Mutating an antibody Fv against an XRE family transcriptional regulator

Target, an XRE family transcriptional regulator from Alphaproteobacteria: MTQGLSDFTASDVDTLVGERIRKRRILAGLTQDQLGEALGVSYQQIQKYETGANRVSAGRLYLLAERLNVAPGWFFEGLTDIDAQSGDELDASSRFAIECVRSLTRIRDEKVRASILNMVRALADSELAGEAKSAPVEERPRPRAD

Starting Fv, with heavy (HC) and light (LC) chains each numbered sequentially: VH: QVQLQESGPGLVKPSETLSLTCTVSGGSVSSIDYLWGWIRQPPGKGLEWIGSIHGEEYATYNPSLKSRVTISVDTSKNQFSLKMNSMTAADTAVYYCARIGGIALEGKPNGVGALIDYWGQGTLVTVSS VL: QSALTQPPSVSGAPGQRVAISCTGSSATISPGQGVHWYQQLPRTAPKLLIYGNNKRPSGVPDRFSGSQSGTSASLVITGLQPEDEADYFCQSVDYKLLTNVFGTGTKVTVL

Predicted complex (target, then binder):
């Protein structure tokens, strides 16, 4: 009867994301084969994503969002209610990821959102290259890349 | 039981913008279970899908109309709306709002989707000077 | 935009059988994709008649039936009644364009 805390948390998130993929696909009138064709994967792989049996990579989640005409954060929007009720049961990494996605989806300006993503990538690349942990972070994103 | 009711002007001058609103009762326009759509029918002719919206942000449009159509949601009034710019006589039609659903079926992984299960009564919009 | 072809009209006497075809393509009608049918009585909104190829919502008489084969669907009315005189539309999704598409419509006349 005992569930591992980290396994339970990850499995619940994967299940909820899968349910949202399935709901959006059905509403759009797509079969699993048709969605898989767009992603270059089999319908069996789509079925495993939708049931939560396989975790969706970030790249495939982006492609799923693009094909289904939603932002990637849409797949996570129901998790804030679960997080509030069972916050102690989620590991810190999962809570951090959920909070990041939820906060980013609330930013309406596409240019601001893109700027934040670029900053996060730069900081992540800096961490891998062994740069100082105190790399500069802009207080507010610029509205244009140019 | 869900009910849909269109409201808006019956007469629009050429080049003006049509603005229609659909009031939903017995359900929530912000529900993730449904899309909320607009469909039109020129007098004596067939049905044409205009577009639909999921939640507040995710609208999909008929490509032939996309450049001049906007669908939006007002959750405080439980309404969704259609704006169509640059109206011409060819846009004279009965305009319907609709709910679009999906059904999971036992033993069928794909389910039943893009199902228009509720229609408004329709409102005639005439484009004339 | 219409990607589904229906005959413009069919007719039958009361009690007879009529069939309405709905012809699409692999992008609009295929195994797994459900075709829906709507009945539009004169001067009224369309109403759901058949969904998922062959399922009847509550209140639809069993003289209405539907099927799908290959890239085509069919609506059959047996025991034709005068109140069945209406326009009938099929509907599906074009999965390559991600658009809802309707058939061209069929007027059923009861003689």
């Amino acid at each position: 009867m005992t569930q591992g805390l980290s396994d339970f948390t990850a499995s619940d998130v994967d299940t909820l994301v899968g349910e949202r993929i399935r709901k959006r696909r059905i509403l759009a009138g797509l079969t699993q084969d048709q969605l898989g064709e767009a992603l270059g994967v089999s319908y069996q792989q789509i079925q495993k994503y939708e049931t939560g049996a396989n975790r969706v990579s970030a790249g495939r989640l982006y492609l799923l969002a693009e094909r289904l005409n939603v932002a990637p954060g849409w797949f996570f929007e129901g998790l804030t209610d679960i997080d509030a009720q069972s916050g102690d049961e989620l590991d810190a990494s999962s809570r951090f990821a959920i909070e990041c996605v939820r906060s980013l989806t609330r930013i309406r300006d596409e240019k601001v959102r893109a700027s934040i993503l670029n900053m996060v990538r730069a900081l992540a690349d800096s961490e891998l290259a062994g740069e100082a942990k105190s790399a500069p972070v802009e207080e507010r994103p610029r509205p244009r890349a140019d | 039981q869900v009910q849909l009711q269109e409201s808006g002007p019956g007469l629009v001058k050429p080049s003006e913008t049509l603005s229609l609103t659909c009031t939903v009762s017995g359900g929530s326009v912000s529900s993730i279970d449904y899309l909320w759509g607009w469909i039109r029918q020129p007098p004596g002719k067939g049905l044409e899908w205009i577009g639909s919206i999921h939640g507040e942000e995710y609208a999909t449009y008929n490509p032939s109309l996309k450049s001049r159509v906007t669908i939006s949601v007002d959750t405080s009034k439980n309404q969704f709306s259609l704006k169509m710019n640059s109206m011409t006589a060819a846009d004279t039609a009965v305009y319907y709002c609709a709910r679009i659903g999906g059904i999971a079926l036992e033993g069928k992984p794909n389910g039943v989707g893009a199902l228009i299960d509720y229609w408004g009564q329709g409102t005639l919009v005439t484009v004339s000077s | 935009q219409s990607a589904l072809t229906q005959p413009p009209s069919v007719s039958g006497a009361p009690g007879q059988r009529v069939a309405i075809s709905c012809t699409g393509s692999s992008a609009t009608i295929s195994p797994g994709q459900g075709v829906h049918w709507y009945q539009q009585l004169p001067r009224t909104a369309p109403k759901l008649l058949i969904y998922g190829n062959n399922k009847r919502p509550s209140g639809v008489p069993d003289r209405f039936s539907g099927s799908q084969s290959g890239t085509s669907a069919s609506l059959v009315i047996t025991g034709l009644q005068p109140e069945d005189e209406a326009d009938y539309f099929c509907q599906s999704v074009d999965y390559k364009l991600l658009t809802n598409v309707f058939g061209t419509g069929t007027k059923v006349t009861v003689l």

All structures and binding effects here are computed, not measured, and may be mistaken.

1. HC I32 rests against target R20 and K23, HC G102 grazes target I26 and L27, and HC A104 grazes target R22. Do HC I32D, G102E and A104S cost any predicted binding? Yes, a great deal. No reliable pose emerges. The added carboxylates may be costly to bury, but no single mutation can be blamed.

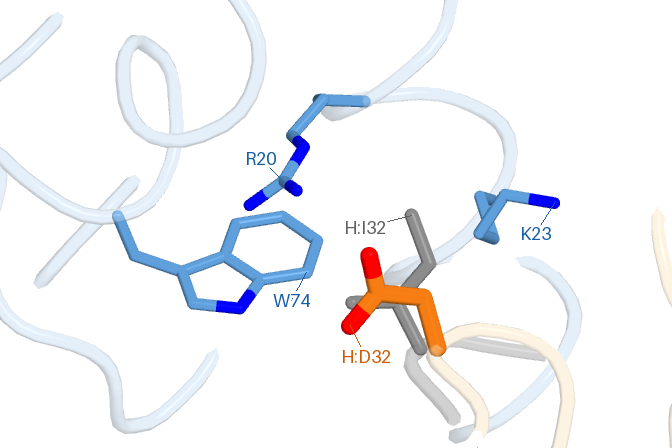
HC I32D, with the old side chain gray, the new one orange, and target R20, K23 and W74 blue. Throughout, dashed lines are the polar contacts of just the one model drawn; some don't hold up in repeat predictions, and the text doesn't count them.

2. HC D33 forms a salt bridge with target K23, HC I103 brushes target I26, and HC N110 contacts target T31 and hydrogen-bonds with R25 and Q32. Do HC D33F, I103Y and N110W strengthen, weaken or preserve binding? They weaken it greatly, by this prediction. In a shifted pose, HC F33 lies against target K23, while the other new rings only skim the target. Trading polar bonds for bulk probably hurts.

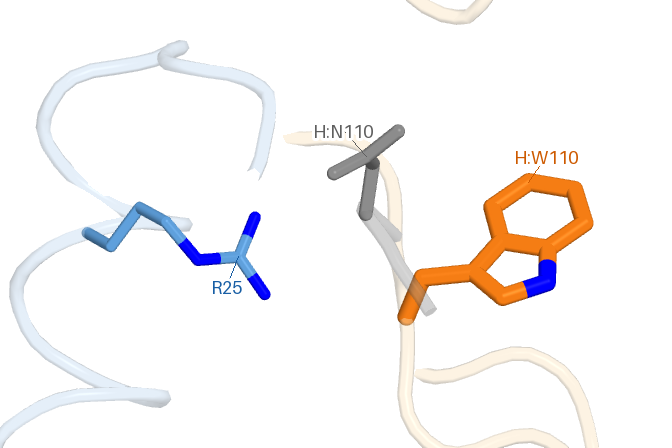
HC N110W beside target R25.

3. HC G102 and G111 lightly touch target I26, and the HC P109 backbone hydrogen-bonds to target R22 and R25. Does the variant with HC G102P, P109F and G111Y gain or lose affinity? It is predicted to lose heavily. Its placement is uncertain, perhaps because replacing two glycines and a proline reshapes CDR-H3.

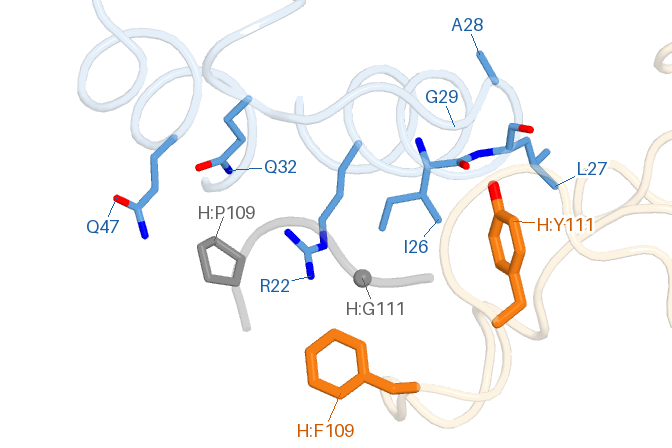
HC P109F and G111Y with target R22, I26, L27, A28, G29, Q32 and Q47.

4. HC D33 pairs with target K23, and HC Y58 covers target V70, A71 and W74. LC Y95 lies against target Q34 and hydrogen-bonds with E37 and R67. Do HC D33N, HC Y58R and LC Y95V cost anything? Yes, predicted binding falls sharply. There is no dependable pose, though losing a charge pair and two aromatic rings is a plausible cause.

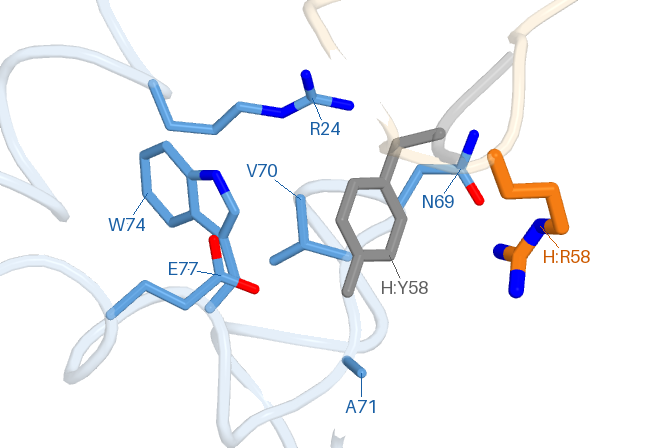
HC Y58R with target R24, N69, V70, A71, W74 and E77.

5. HC P109 bonds through its backbone to target R22 and R25, and LC Q33 hydrogen-bonds to target Q34. What is the best estimate for HC P109A with LC Q33Y? Modelled binding weakens. The binder shifts, bringing HC A109 against target Y43 and LC Y33 against target T31 and Q34. HC N110 also loses its hydrogen bonds, so the new packing may not repay the lost polar contacts.

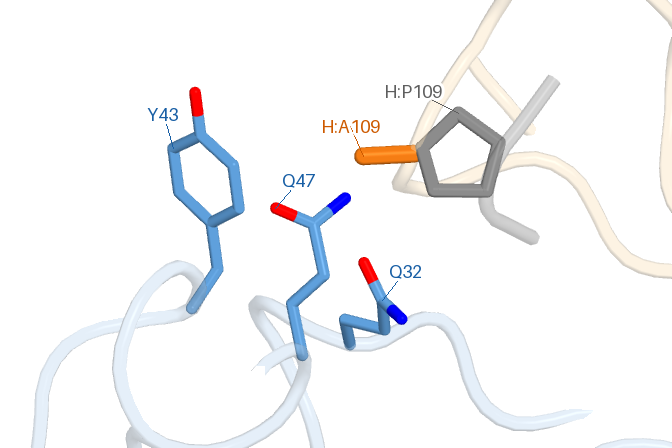
HC P109A with target Q32, Y43 and Q47.

6. HC Y58 covers target V70, A71 and W74, HC N110 bonds to target R25 and Q32, and LC L98 leans on target L30 and R67. Does affinity rise or fall with HC Y58W, HC N110Q and LC L98Q? Computed affinity falls steeply. With no trustworthy pose, contacts cannot explain why.

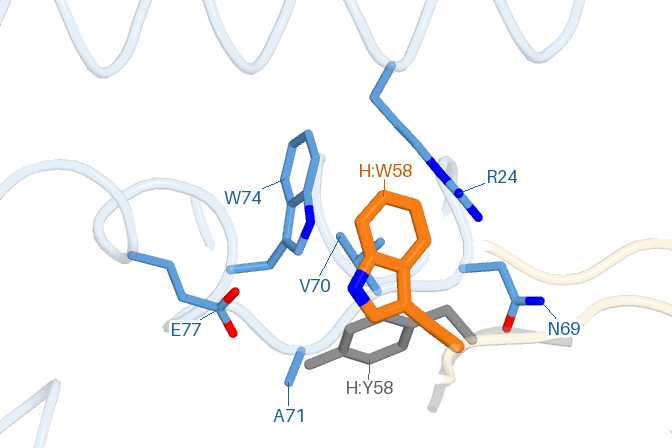
HC Y58W with target R24, N69, V70, A71, W74 and E77.

7. In CDR-H3, HC G101 just reaches target L27, and HC G113 skims target I26, L27 and G29. Do HC G101K and G113A cost any binding? No, predicted binding improves, and this variant becomes the running best. Neither new residue makes much contact, but the pose shifts. HC V112 settles on target I26 and G29 and HC H54 on target L27, while HC P109 and N110 lose their backbone bonds to target arginines. The benefit seems indirect, perhaps through a loop shape that allows better nonpolar packing.

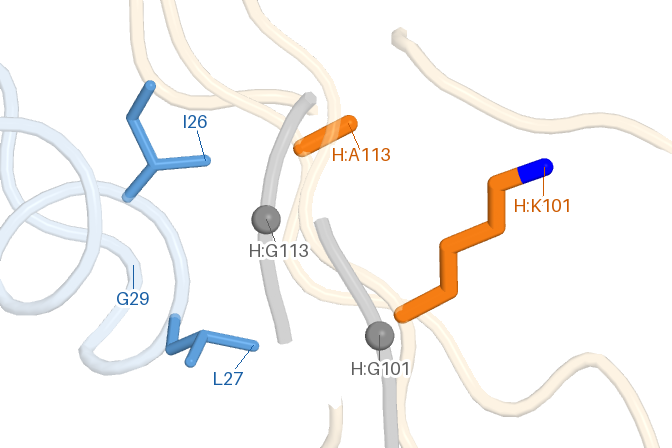
HC G101K and G113A with target I26, L27 and G29.

8. HC A114 now grazes target I26, L27 and G29, and LC Q33 bonds to target Q34. Do HC A114V and LC Q33N strengthen, weaken or preserve binding? They roughly preserve it in the model and are not kept. HC V114 packs against target L27, and LC N33 bonds to target Q34 and the G29 backbone. Hydrogen bonds lost elsewhere, from HC A59 to target N69 and LC S30 to target Q34, may offset the gains.

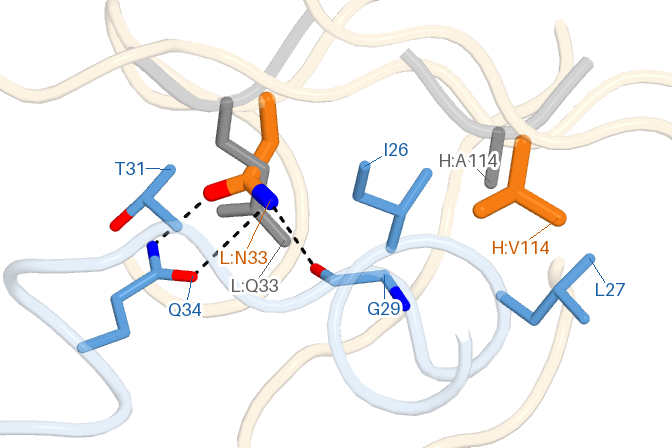
LC Q33N and HC A114V with target I26, L27, G29, T31 and Q34.

9. HC Y58 covers target V70, A71 and W74, HC T60 hydrogen-bonds to target N69, and HC N110 now only brushes target T31 and Q47. Does the variant with HC Y58N, T60N and N110D gain or lose affinity? It loses much of its predicted affinity. The binder moves, so HC N58 bonds to target R22 and HC N60 to target K23, while HC D110 has no steady partner. CDR-H2 appears to have lost its footing around target N69.

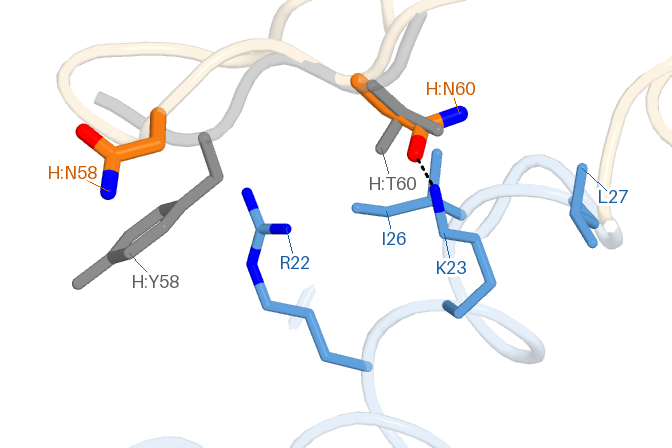
HC Y58N and T60N with target R22, K23, I26 and L27.

10. In CDR-H1, HC I32 rests on target K23, and HC L35 on target L27, which HC Y34 also grazes. Is there a price for HC I32V, Y34V and L35F? Yes, a large one in modelled binding. The pose changes, HC F35 lands on target I26, G29 and L30, and HC V112 loses its packing against target I26. The larger ring may compete with CDR-H3 for this surface, though the two new valines could also contribute.

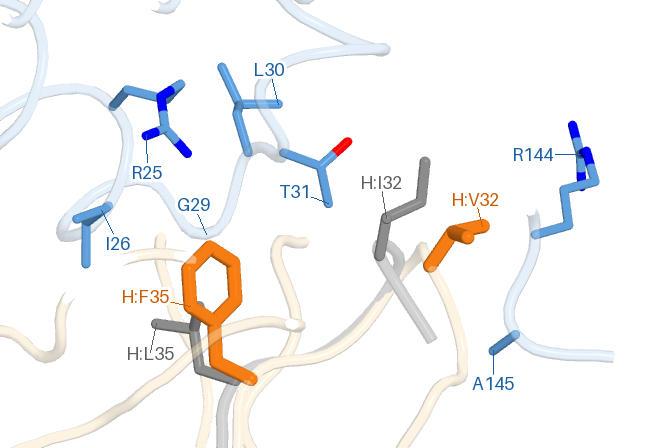
HC L35F and I32V with target R25, I26, G29, L30, T31, R144 and A145.

11. HC L35 sits on target L27, HC G102 skims target I26 and L27, and LC Y95 engages target Q34, E37 and R67. How should binding respond to HC L35T, HC G102N and LC Y95T? It is predicted to weaken severely. No convincing pose results. The threonines may be too short to replace leucine and tyrosine.

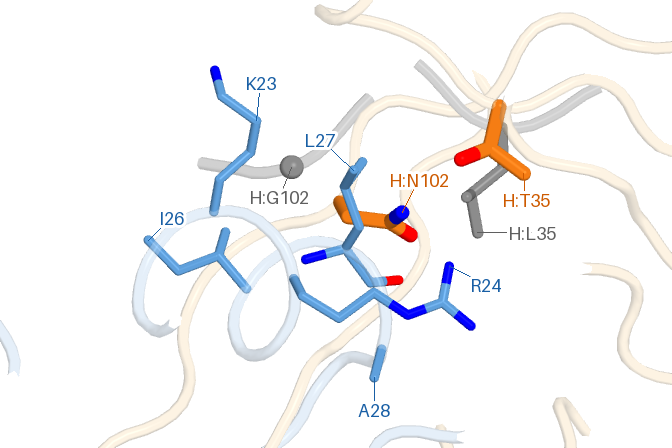
HC G102N and L35T with target K23, R24, I26, L27 and A28.

12. HC Y34 grazes target L27, LC P31 grazes target T31, and LC Q33 bonds to target Q34. Is affinity gained or lost with HC Y34F, LC P31L and LC Q33N? Neither: computed affinity is about level, and the running best stands. LC N33 adds a bond to the target G29 backbone, without evident benefit. The other two positions remain peripheral, which probably explains their tolerance.

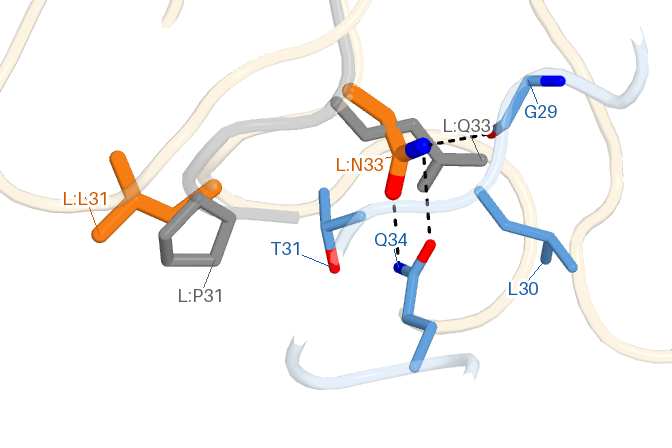
LC Q33N and P31L with target G29, L30, T31 and Q34.

13. HC G102 brushes target I26 and L27, LC G32 brushes target T31, and LC Y95 holds target Q34, E37 and R67. Do HC G102N, LC G32D and LC Y95L cost binding? Yes, the predicted loss is large. The binder cannot be placed reliably. Leucine lacks tyrosine's ring and hydroxyl, and the glycine sites may have little room for side chains.

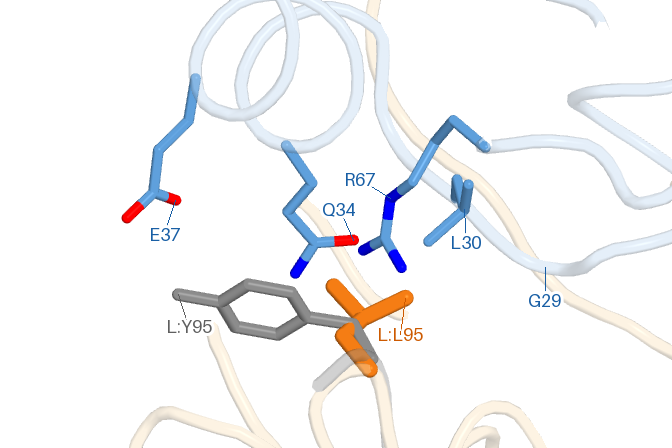
LC Y95L with target G29, L30, Q34, E37 and R67.

14. HC N110 and LC G32 both skim target T31, and LC Q33 bonds to target Q34. Do HC N110Q, LC G32S and LC Q33H strengthen, weaken or preserve binding? They weaken it, by this calculation. HC Q110 bonds to target R22 and LC H33 to the target G29 backbone. However, neither LC H33 nor LC S30 bonds to target Q34, a loss that may outweigh those additions.

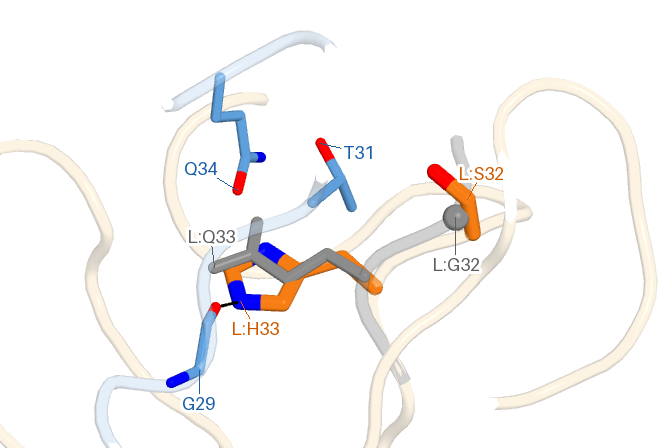
LC Q33H and G32S with target G29, T31 and Q34.

15. HC H54 hydrogen-bonds to target R24 and packs against it, L27 and W74. HC Y58 covers target V70, A71 and W74, and HC N110 grazes target T31 and Q47. Does the variant with HC H54D, Y58N and N110D gain or lose affinity? It gains predicted affinity and becomes the running best. HC D54 forms a salt bridge with target R24, HC N58 rests on target N69, and HC D110 brushes target R22. Variant 9 shares the last two mutations, so the difference likely reflects the new salt bridge, the retention of HC T60, or both.

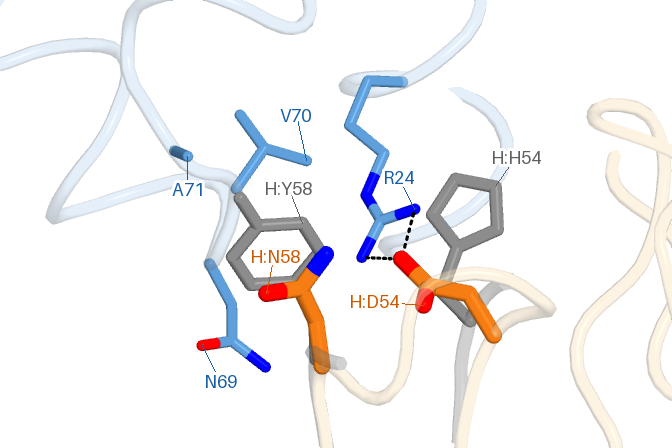
HC Y58N and H54D with target R24, N69, V70 and A71.

16. HC E56 now sits near the like-charged target E77, and LC S30 hydrogen-bonds to target Q34. Do HC E56S and LC S30N cost anything? No, predicted binding holds about steady, and the running best stays. HC S56 hydrogen-bonds to target E77, while LC N30 only grazes target Q34. Relief from repulsion may be balanced by that lost bond.

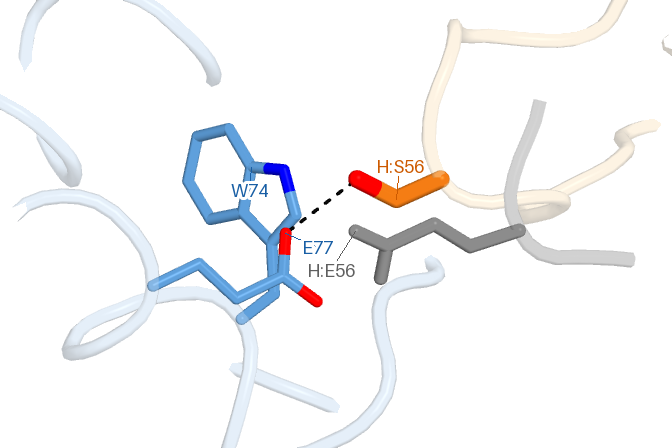
HC E56S with target W74 and E77.

The best design overall is variant 15, which carries HC H54D, Y58N, G101K, N110D and G113A and is predicted to bind far better than the start: VH: QVQLQESGPGLVKPSETLSLTCTVSGGSVSSIDYLWGWIRQPPGKGLEWIGSIDGEENATYNPSLKSRVTISVDTSKNQFSLKMNSMTAADTAVYYCARIKGIALEGKPDGVAALIDYWGQGTLVTVSS VL: QSALTQPPSVSGAPGQRVAISCTGSSATISPGQGVHWYQQLPRTAPKLLIYGNNKRPSGVPDRFSGSQSGTSASLVITGLQPEDEADYFCQSVDYKLLTNVFGTGTKVTVL

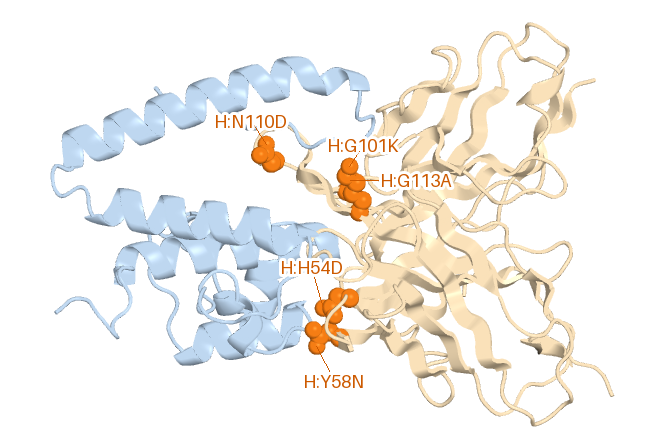
The final complex, with the target pale blue, the binder pale orange, and side chains that differ from the start as orange spheres.

The predictions favor acidic side chains facing the target's basic helix, with HC D33 at target K23 and HC D54 at target R24. Beside them they favor aliphatic packing: HC I32 on target K23, HC L35 on target L27, and HC V112 across target I26, G29, L30 and T31, apparently helped by HC K101 and A113 as a pair.

Polar groups hold the flanks in the model. HC T60 and the HC A59 backbone bond to target N69, while LC S30 and Q33 bond to target Q34. LC Y95 sets an aromatic residue against target Q34 and bonds to E37 and R67, with LC L98 packing against target L30 and R67.

The predictions argue against replacing HC G102, HC L35, HC D33 or LC Y95, and against loading CDR-H3 with aromatic rings. Every such variant fares far worse, although each carries several mutations, so the individual costs remain uncertain.